# Substitutions in a minibinder against an HD domain-containing protein

The target was an HD domain-containing protein from Acidobacteriota.

Target sequence: MLRAIASICYSEHTPAMNYDLNFEYLIARLRPQLDEPQIAKVQHAYEVAQTAHSGQTRDEGTPYIVHPVRVAVSLVDELGLYSPTLVCSALLHDVIEDSDVTREDIERMFDEEIAEVVWLLTKLEEVSLREYLGRIEAAAHTGAPIVKLCDRLDNMRSV

Starting binder sequence: MSDKEIEKEIISSLFNDEGDPFGEKIAEEMAEEEEDEDKREVYFLAALAYRMKKDGKLKKFIKKR

Folding the sequences together gives this model.
């Protein structure tokens, strides 16, 4: 898996591109499934997330943007879910928490469905465990529970 | 059970067609018995995801548009 990505990207050529290579992989996986406007939407979500997380790092020292991209890849590669709504929501899921971007900004830039998922995931961090469990279960008409599952799995994988 | 073993069980359970030992009921039971809050949350989310799959709610996310 990572070995295949490394083979495609050839590490000695592009050290500054290592984290963009994960996004290029995501796009390559989506392109057979999505039309050009949908691909452009995903690219826009990545650009917004990349800007929002600029200069932020995870505890292990990697750029923060690597996490949302891995969550989106997990939706596609492990769960077979190609929805642009889910993929964009995964890319954007920490943007409200970690930047000045608002729910209204996401609605304007994308749509209400994506904004609702991102907003819901953000609000879940502000409530008690009991309220969290009720809210995430009630959100099963959206993709929020699936995005959150992939988010938690990526956190466990990151040691 | 290690974190990587938990991950494999969850993914296998959600999308394996060969009879799923990890299904919604098992994930709920594991969530109820797990003392680690992070693992408990993962088991709860897994149970919910499995229910969404059984209810057909994930199919709309597989299709384009």
């Amino acid at each position: 898996m990572l070995r295949a990505i490394a083979s495609i990207c050839y590490s000695e050529h592009t050290p500054a591109m290592n984290y963009d290579l994960n996004f290029e992989y995501l796009i390559a996986r989506l392109r057979p499934q999505l039309d050009e406007p949908q691909i452009a939407k995903v690219q826009h979500a990545y650009e917004v997330a990349q800007t929002a997380h600029s200069g932020q790092t995870r505890d292990e020292g990697t750029p923060y943007i690597v996490h949302p991209v891995r969550v989106a890849v997990s939706l596609v590669d492990e769960l077979g879910l190609y929805s642009p709504t889910l993929v964009c929501s995964a890319l954007l899921h920490d943007v409200i928490e970690d930047s000045d971007v608002t729910r209204e900004d996401i609605e304007r830039m994308f749509d209400e469905e994506i904004a609702e998922v991102v907003w819901l995931l953000t609000k879940l961090e502000e409530v008690s465990l009991r309220e969290y469990l009720g809210r995430i279960e009630a959100a099963a008409h959206t993709g929020a529970p699936i995005v959150k599952l992939c988010d938690r799995l990526d956190n466990m994988r990151s040691v | 059970m290690s974190d990587k073993e938990i991950e494999k069980e969850i993914i296998s359970s959600l999308f394996n067609d060969e009879g799923d030992p990890f299904g919604e009921k098992i994930a709920e039971e594991m969530a109820e018995e797990e003392e680690d809050e992070d693992k408990r949350e993962v088991y709860f989310l897994a149970a919910l995801a499995y229910r969404m799959k059984k209810d057909g709610k994930l199919k709309k996310f597989i299709k384009k548009r």

All structures here were computed rather than measured, so every effect on binding is a prediction.

1. The first candidate combined L45->A and K60->L. Binder L45, on helix 3, lay against target I136, K148 and L149, while K60, on helix 4, hydrogen-bonded to the backbone of target H141. With these substitutions, the binder was predicted to bind less strongly, and the starting design was kept. A45 no longer reached I136, L60 found no lasting partner, and binder E41 and F44 lost their hold on target Y132 and I136, respectively. Shrinking the leucine probably left a hydrophobic patch underfilled, though the lost hydrogen bond may also have counted.

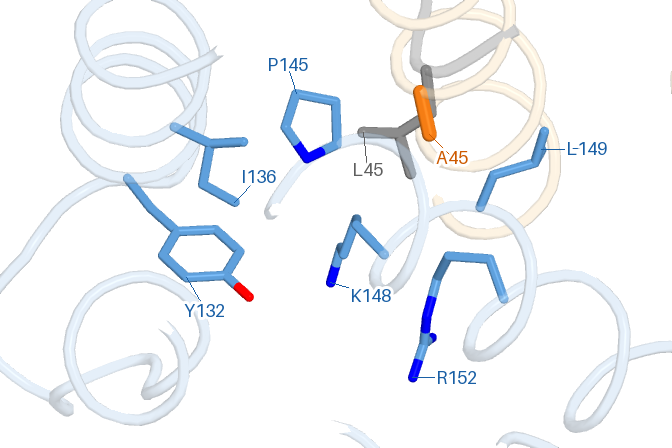
L45->A near target I136, K148 and L149, with the old side chain in gray, the new one in orange and target residues in blue. Throughout, dashed lines are the polar contacts of just the one model drawn; the text goes by what most predictions agree on, which may be fewer bonds.

2. Next came I10->F and V42->L. Binder I10, on helix 1, touched target L149, and V42, on helix 3, touched target M156. According to the prediction, this candidate bound about as well as the starting design, which stayed in place. L42 reached target L153 as well as M156, but F10 made no consistent contact. A gain at one site may have offset a loss at the other.

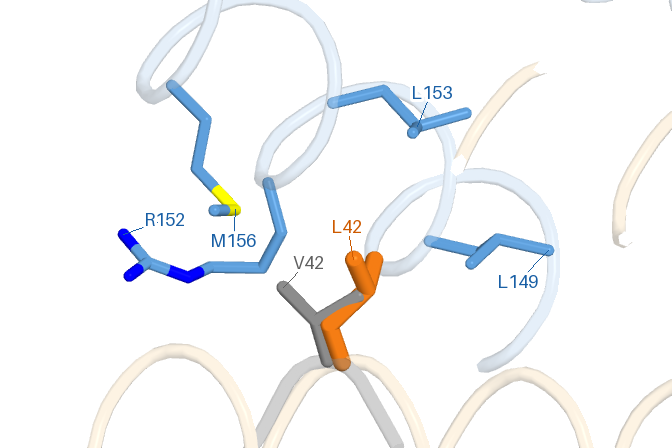
V42->L beside target L149, R152, L153 and M156.

3. This candidate carried E41->N, R51->F and I62->F. On binder helix 3, E41 hydrogen-bonded to target Y132 and formed a salt bridge with R152, while R51 paired with target E137. Binder I62 only grazed the target loop from G80 to Y82. Relative to the starting design, predicted binding was far worse, and the candidate was dropped. The complex could not be modeled reliably, so there were no new contacts to interpret. Removing both salt bridges at once was a plausible cause, but no single substitution could be blamed.

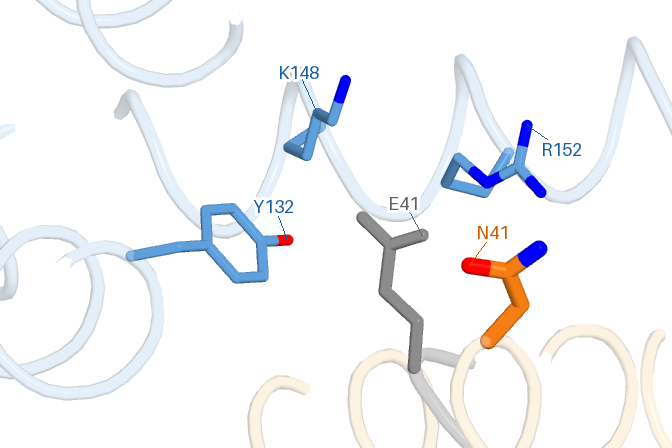
E41->N, with the variant laid onto the earlier design's pose, near target Y132, K148 and R152.

4. E41->R, L45->M and R51->Q changed the same two salt-bridging binder residues, along with the leucine that met target I136, K148 and L149. The binder bearing them was predicted to hold the target far less well than the starting design, and was set aside. Again, no trustworthy arrangement of the two proteins emerged. An arginine at position 41 would put a positive charge beside target R152, and glutamine could not replace the ionic pairing with E137. Either could have hurt, as could the methionine.

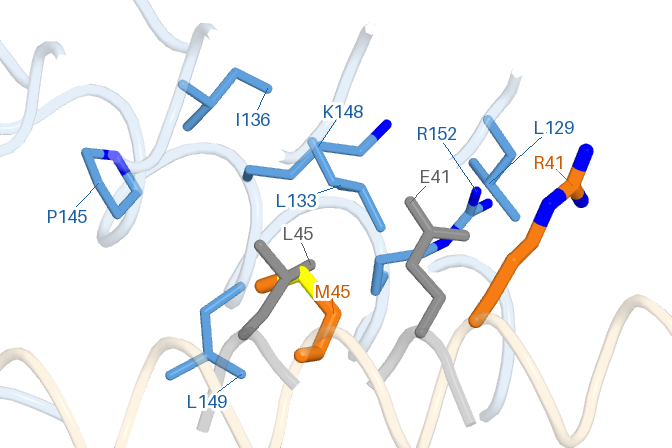
L45->M and E41->R among target L129, L133, I136, K148, L149 and R152.

5. E7->A was tried alone. Binder E7, on helix 1, formed a salt bridge with target R157 but also sat near the like charge of target E78. Grafting the alanine onto the starting design improved its predicted grip, and this became the best design so far. A7 nestled against target L153 and R157, while binder K4 gained contact with R157 and I11 with L153. A small, helix-friendly side chain probably relieved the repulsion and let the helix fit more snugly, which seemed to outweigh the lost salt bridge.

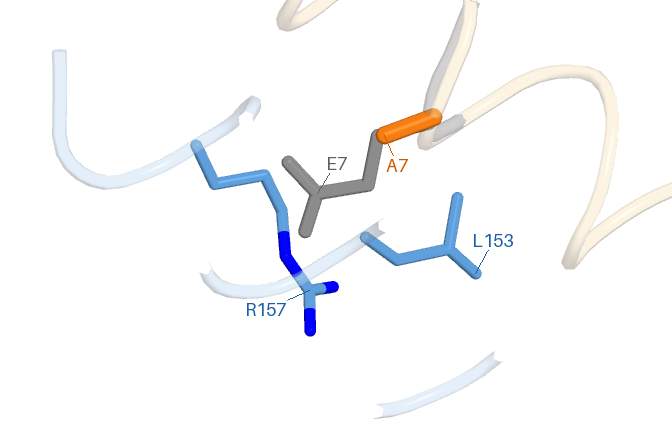
E7->A, with the old binder laid onto the new pose, beside target L153 and R157.

6. K4->R replaced a binder lysine on helix 1 that now leaned on target R157. With this substitution, the binder was expected to bind about as strongly as the best design so far, so lysine stayed. R4 kept the contact and added a hydrogen bond to the R157 backbone. Such a bond near the end of a helix probably competed with water and brought little net gain.

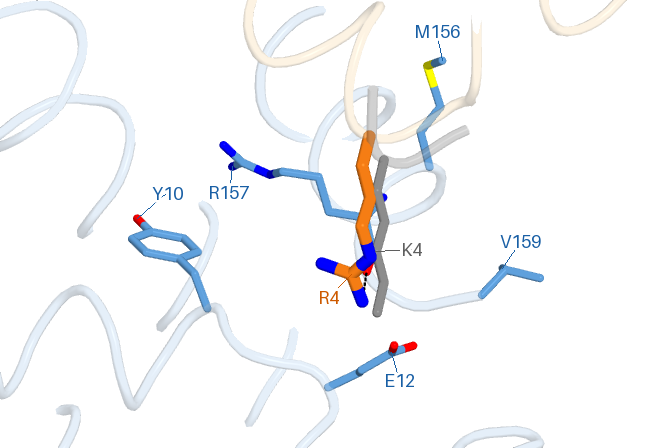
K4->R near target M156, R157 and V159.

7. I62->V shortened a side chain on binder helix 4 that only brushed target G80, L81 and Y82. The prediction put this candidate level with the best design so far, and it was not adopted. V62 skimmed the same loop just as lightly, suggesting that the extra carbon of isoleucine had contributed little.

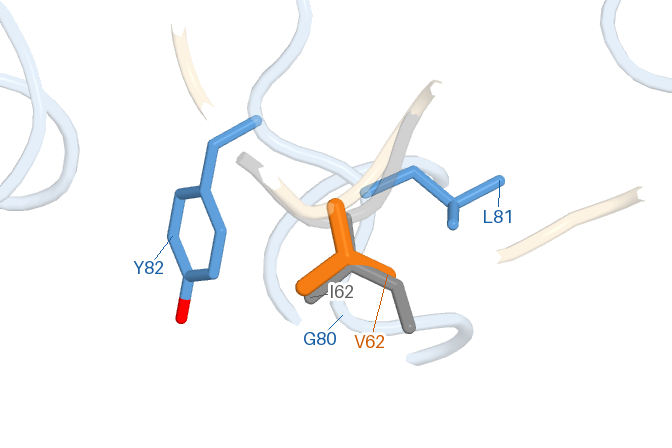
I62->V beside target G80, L81 and Y82.

8. K60->H and K64->F were tested together. Binder K60 made the hydrogen bond to the target H141 backbone, and K64, in the binder's tail, rested on target P84. Compared with the best design so far, the pair was predicted to bind about the same, and neither was kept. H60 had no persistent partner, and F64 made only glancing contact with target L34 and Q38. The K60 hydrogen bond therefore looked dispensable, which pointed toward L45->A as the likelier problem in the first candidate.

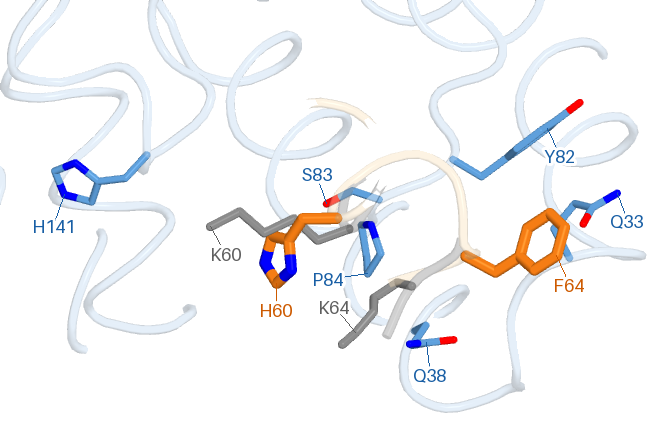
K64->F and K60->H with target Q33, Q38, Y82, P84 and H141.

9. F61->R replaced a ring on binder helix 4 that sat among target L81, S83, L86, T142 and G143. The backbone of F61 also hydrogen-bonded to those of target Y82 and S83. The binder carrying arginine was predicted to stick less well than the best design so far, and F61 was retained. R61 hydrogen-bonded to the backbone of target A140, H141 and T142, but the ring's packing and the original backbone bonds were gone. Binder A7, L14 and K60 lost contacts too. The pocket apparently needed an aromatic ring more than it needed new polar bonds.

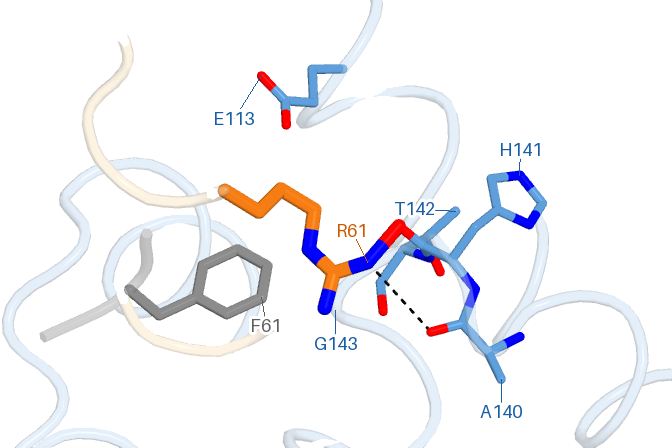
F61->R, with the old binder laid onto the new pose, near target A140, H141, T142 and G143.

10. The next candidate paired F15->H with F61->Y. Binder F15, on helix 1, lay against target E78 and L79, and F61 filled the pocket by target L81 and L86. Introducing both left the predicted grip essentially unchanged, so neither was carried forward. H15 only grazed E78 and L79. Y61 preserved most of the packing and the backbone bonds to Y82 and S83, and added a hydrogen bond to the target G143 backbone. Keeping the ring probably explained why the pocket accepted tyrosine.

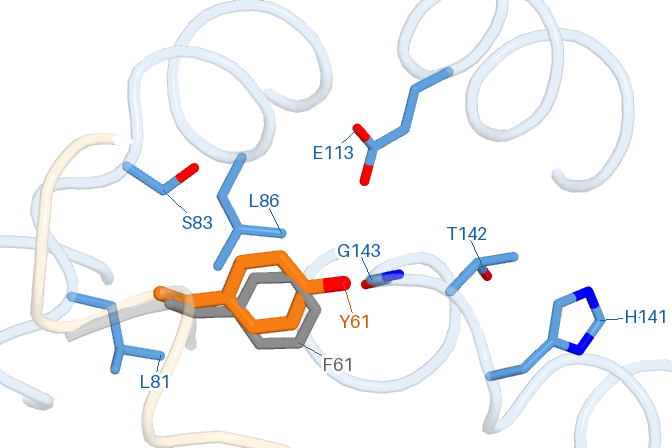
F61->Y among target L81, S83, L86, T142 and G143.

11. K8->E and K64->G came next. Binder K8, on helix 1, had no regular partner on the target, while K64 touched target P84. Edited in this way, the binder was predicted to bind more strongly, and it became the best design so far. E8 formed a salt bridge with target R157, and G64 lay lightly against target Q38, Y82 and P84. Restoring an acidic partner for R157, one residue along from the original, was an appealing explanation, but the glycine might also have helped the tail settle.

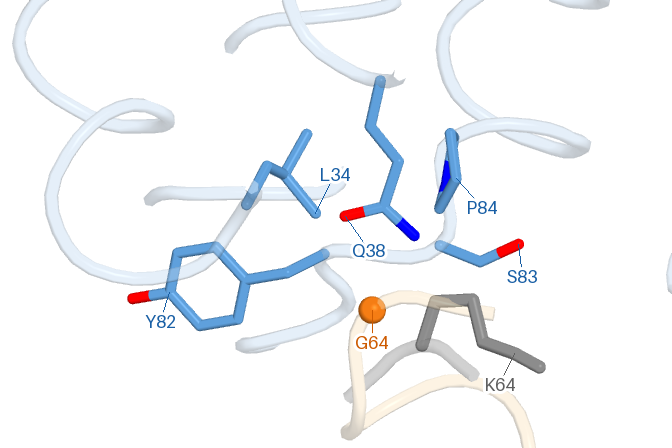
K64->G near target L34, Q38, Y82, S83 and P84.

12. This candidate combined F15->Y, D38->E and E41->Q. In the best design so far, binder F15 touched target L79, D38 on helix 3 no longer held a stable contact, and E41 met target L129 and formed a salt bridge with R152. According to the prediction, the candidate bound better, and all three substitutions were carried forward. Y15 reached target L2, E78 and L79. E38 took over the salt bridge to R152, while Q41 lay against target L133 and R152. The longer acid at position 38 may have freed position 41 to be neutral, although the individual contributions were not separated.

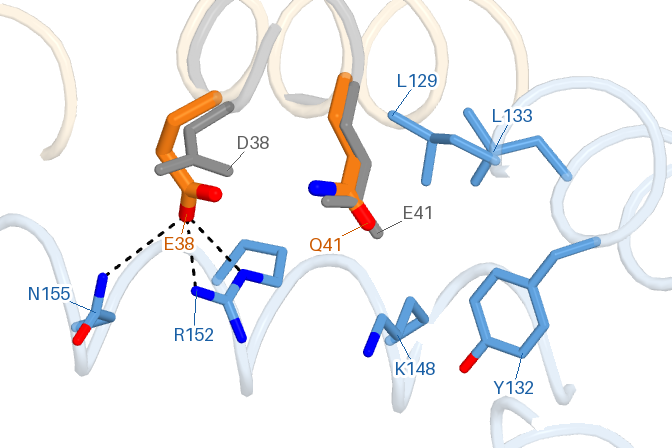
E41->Q and D38->E with target L129, Y132, L133, R152 and N155.

13. F44->Y added a hydroxyl to a ring on binder helix 3 that rested against target L133 and E137. Relative to the best design so far, predicted binding was about the same, and phenylalanine stayed. Y44 kept the L133 contact and hydrogen-bonded to E137. The new bond may only have repaid the cost of stripping water from the two groups.

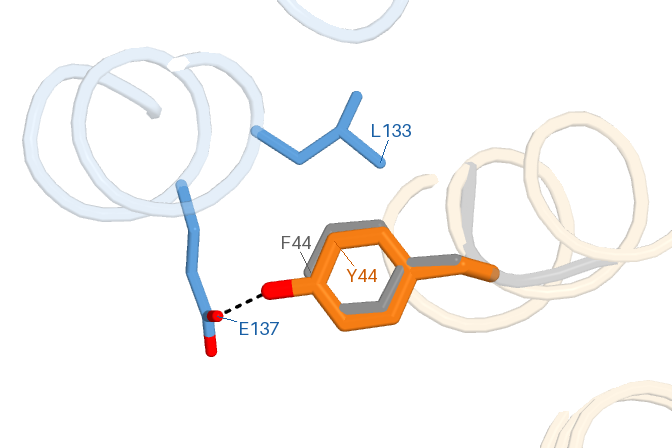
F44->Y beside target L133 and E137.

14. G23->V altered a position on binder helix 2 that had no sustained contact with the target. The binder bearing valine was predicted to hold on about as well as the best design so far, and glycine was kept. V23 stayed clear of the target too, which probably explained the lack of effect. The contact with target L2 merely passed from binder Y15 to I11.

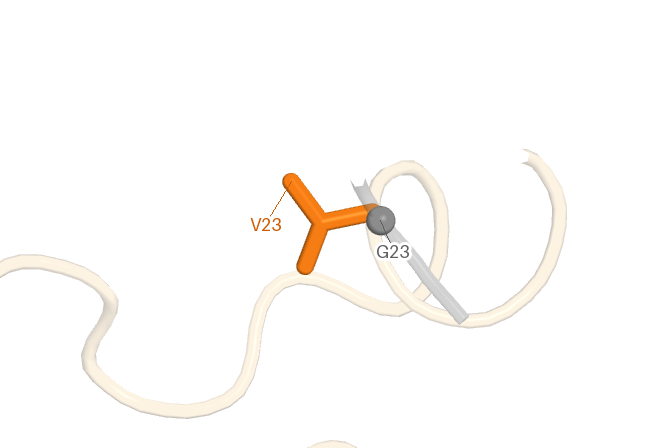
G23->V, with no target residue close enough to be drawn.

15. V42->M lengthened the binder side chain that touched target M156. Grafting it onto the best design so far loosened the predicted grip, so valine remained. M42 reached target L153 and M156, while binder Y15 lost touch with target L2. Leucine had reached the same pair in the second candidate without an overall penalty, so the contacts did not readily explain this result. The cost of ordering a long, flexible side chain was one possibility.

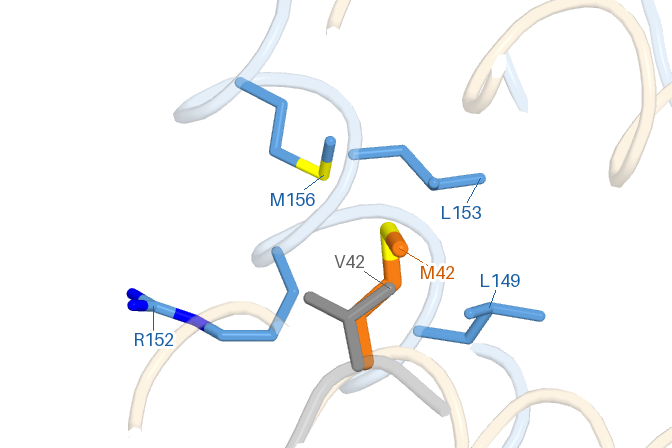
V42->M beside target L149, R152, L153 and M156.

16. Y15->Q was combined with E37->D. Binder Y15 lay against target L2, E78 and L79, and E37, on helix 3, touched target L129. With both substitutions, the binder was predicted to bind more strongly than the best design so far, and both were kept. Q15 traded the ring's packing for a hydrogen bond to the target E78 backbone. D37 still touched L129, and binder E38 now lay against target R152. Either the new bond or a better seating of helix 3 could have been responsible.

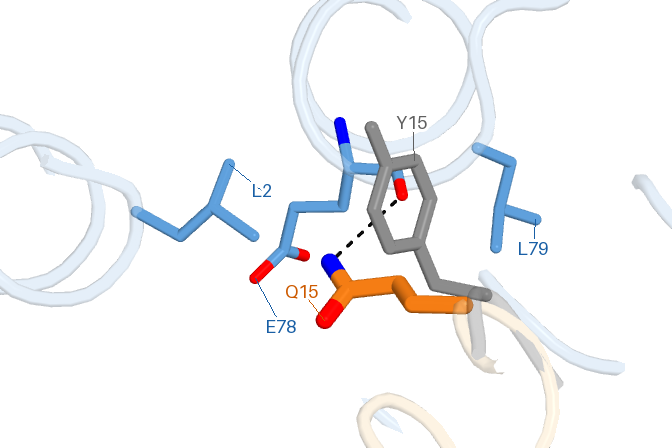
Y15->Q near target L2, E78 and L79.

That last candidate was the best design overall. It was predicted to bind far better than the starting design, with a confidently modeled interface, and it carried E7->A, K8->E, F15->Q, E37->D, D38->E, E41->Q and K64->G.

Final binder sequence: MSDKEIAEEIISSLQNDEGDPFGEKIAEEMAEEEEDDEKRQVYFLAALAYRMKKDGKLKKFIKGR

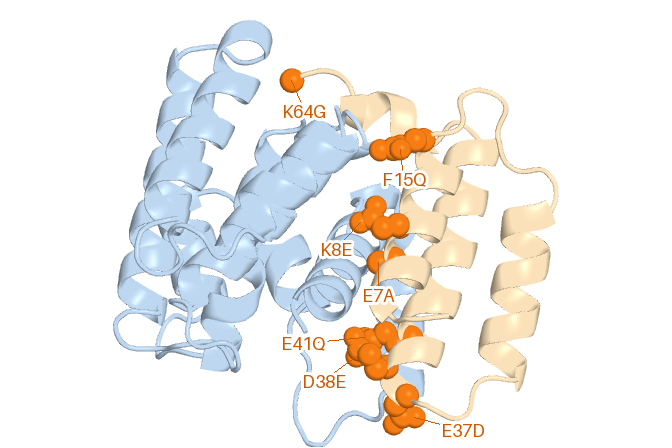
The whole final complex, with the target in pale blue, the binder in pale orange and side chains that differ from the start as orange spheres.

For this target, the predictions favored a hydrophobic center with suitably placed charges around it. Binder I10, I11 and L14 covered target L149, L153 and L79, while F44, L45, L48 and M52 covered the surface around target L133, P145, I146 and L149. Position 61 needed an aromatic ring, phenylalanine or tyrosine, in the pocket by target L81 and L86. Alanine suited position 7, and valine sufficed at 42, against target M156.

Among the polar positions, the favored design had glutamates at 8 and 38 for target R157 and R152, and it kept arginine at 51 for target E137. Glutamine served at 41 and at 15, where it bonded to the target E78 backbone, although each arrived alongside other substitutions.

The predictions argued against glutamate at 7, methionine at 42 and arginine at 61. Less certainly, they also disfavored shrinking L45 or stripping both target R152 and E137 of their charged partners. Extra hydrogen bonds from positions 4 and 44 brought no clear predicted gain.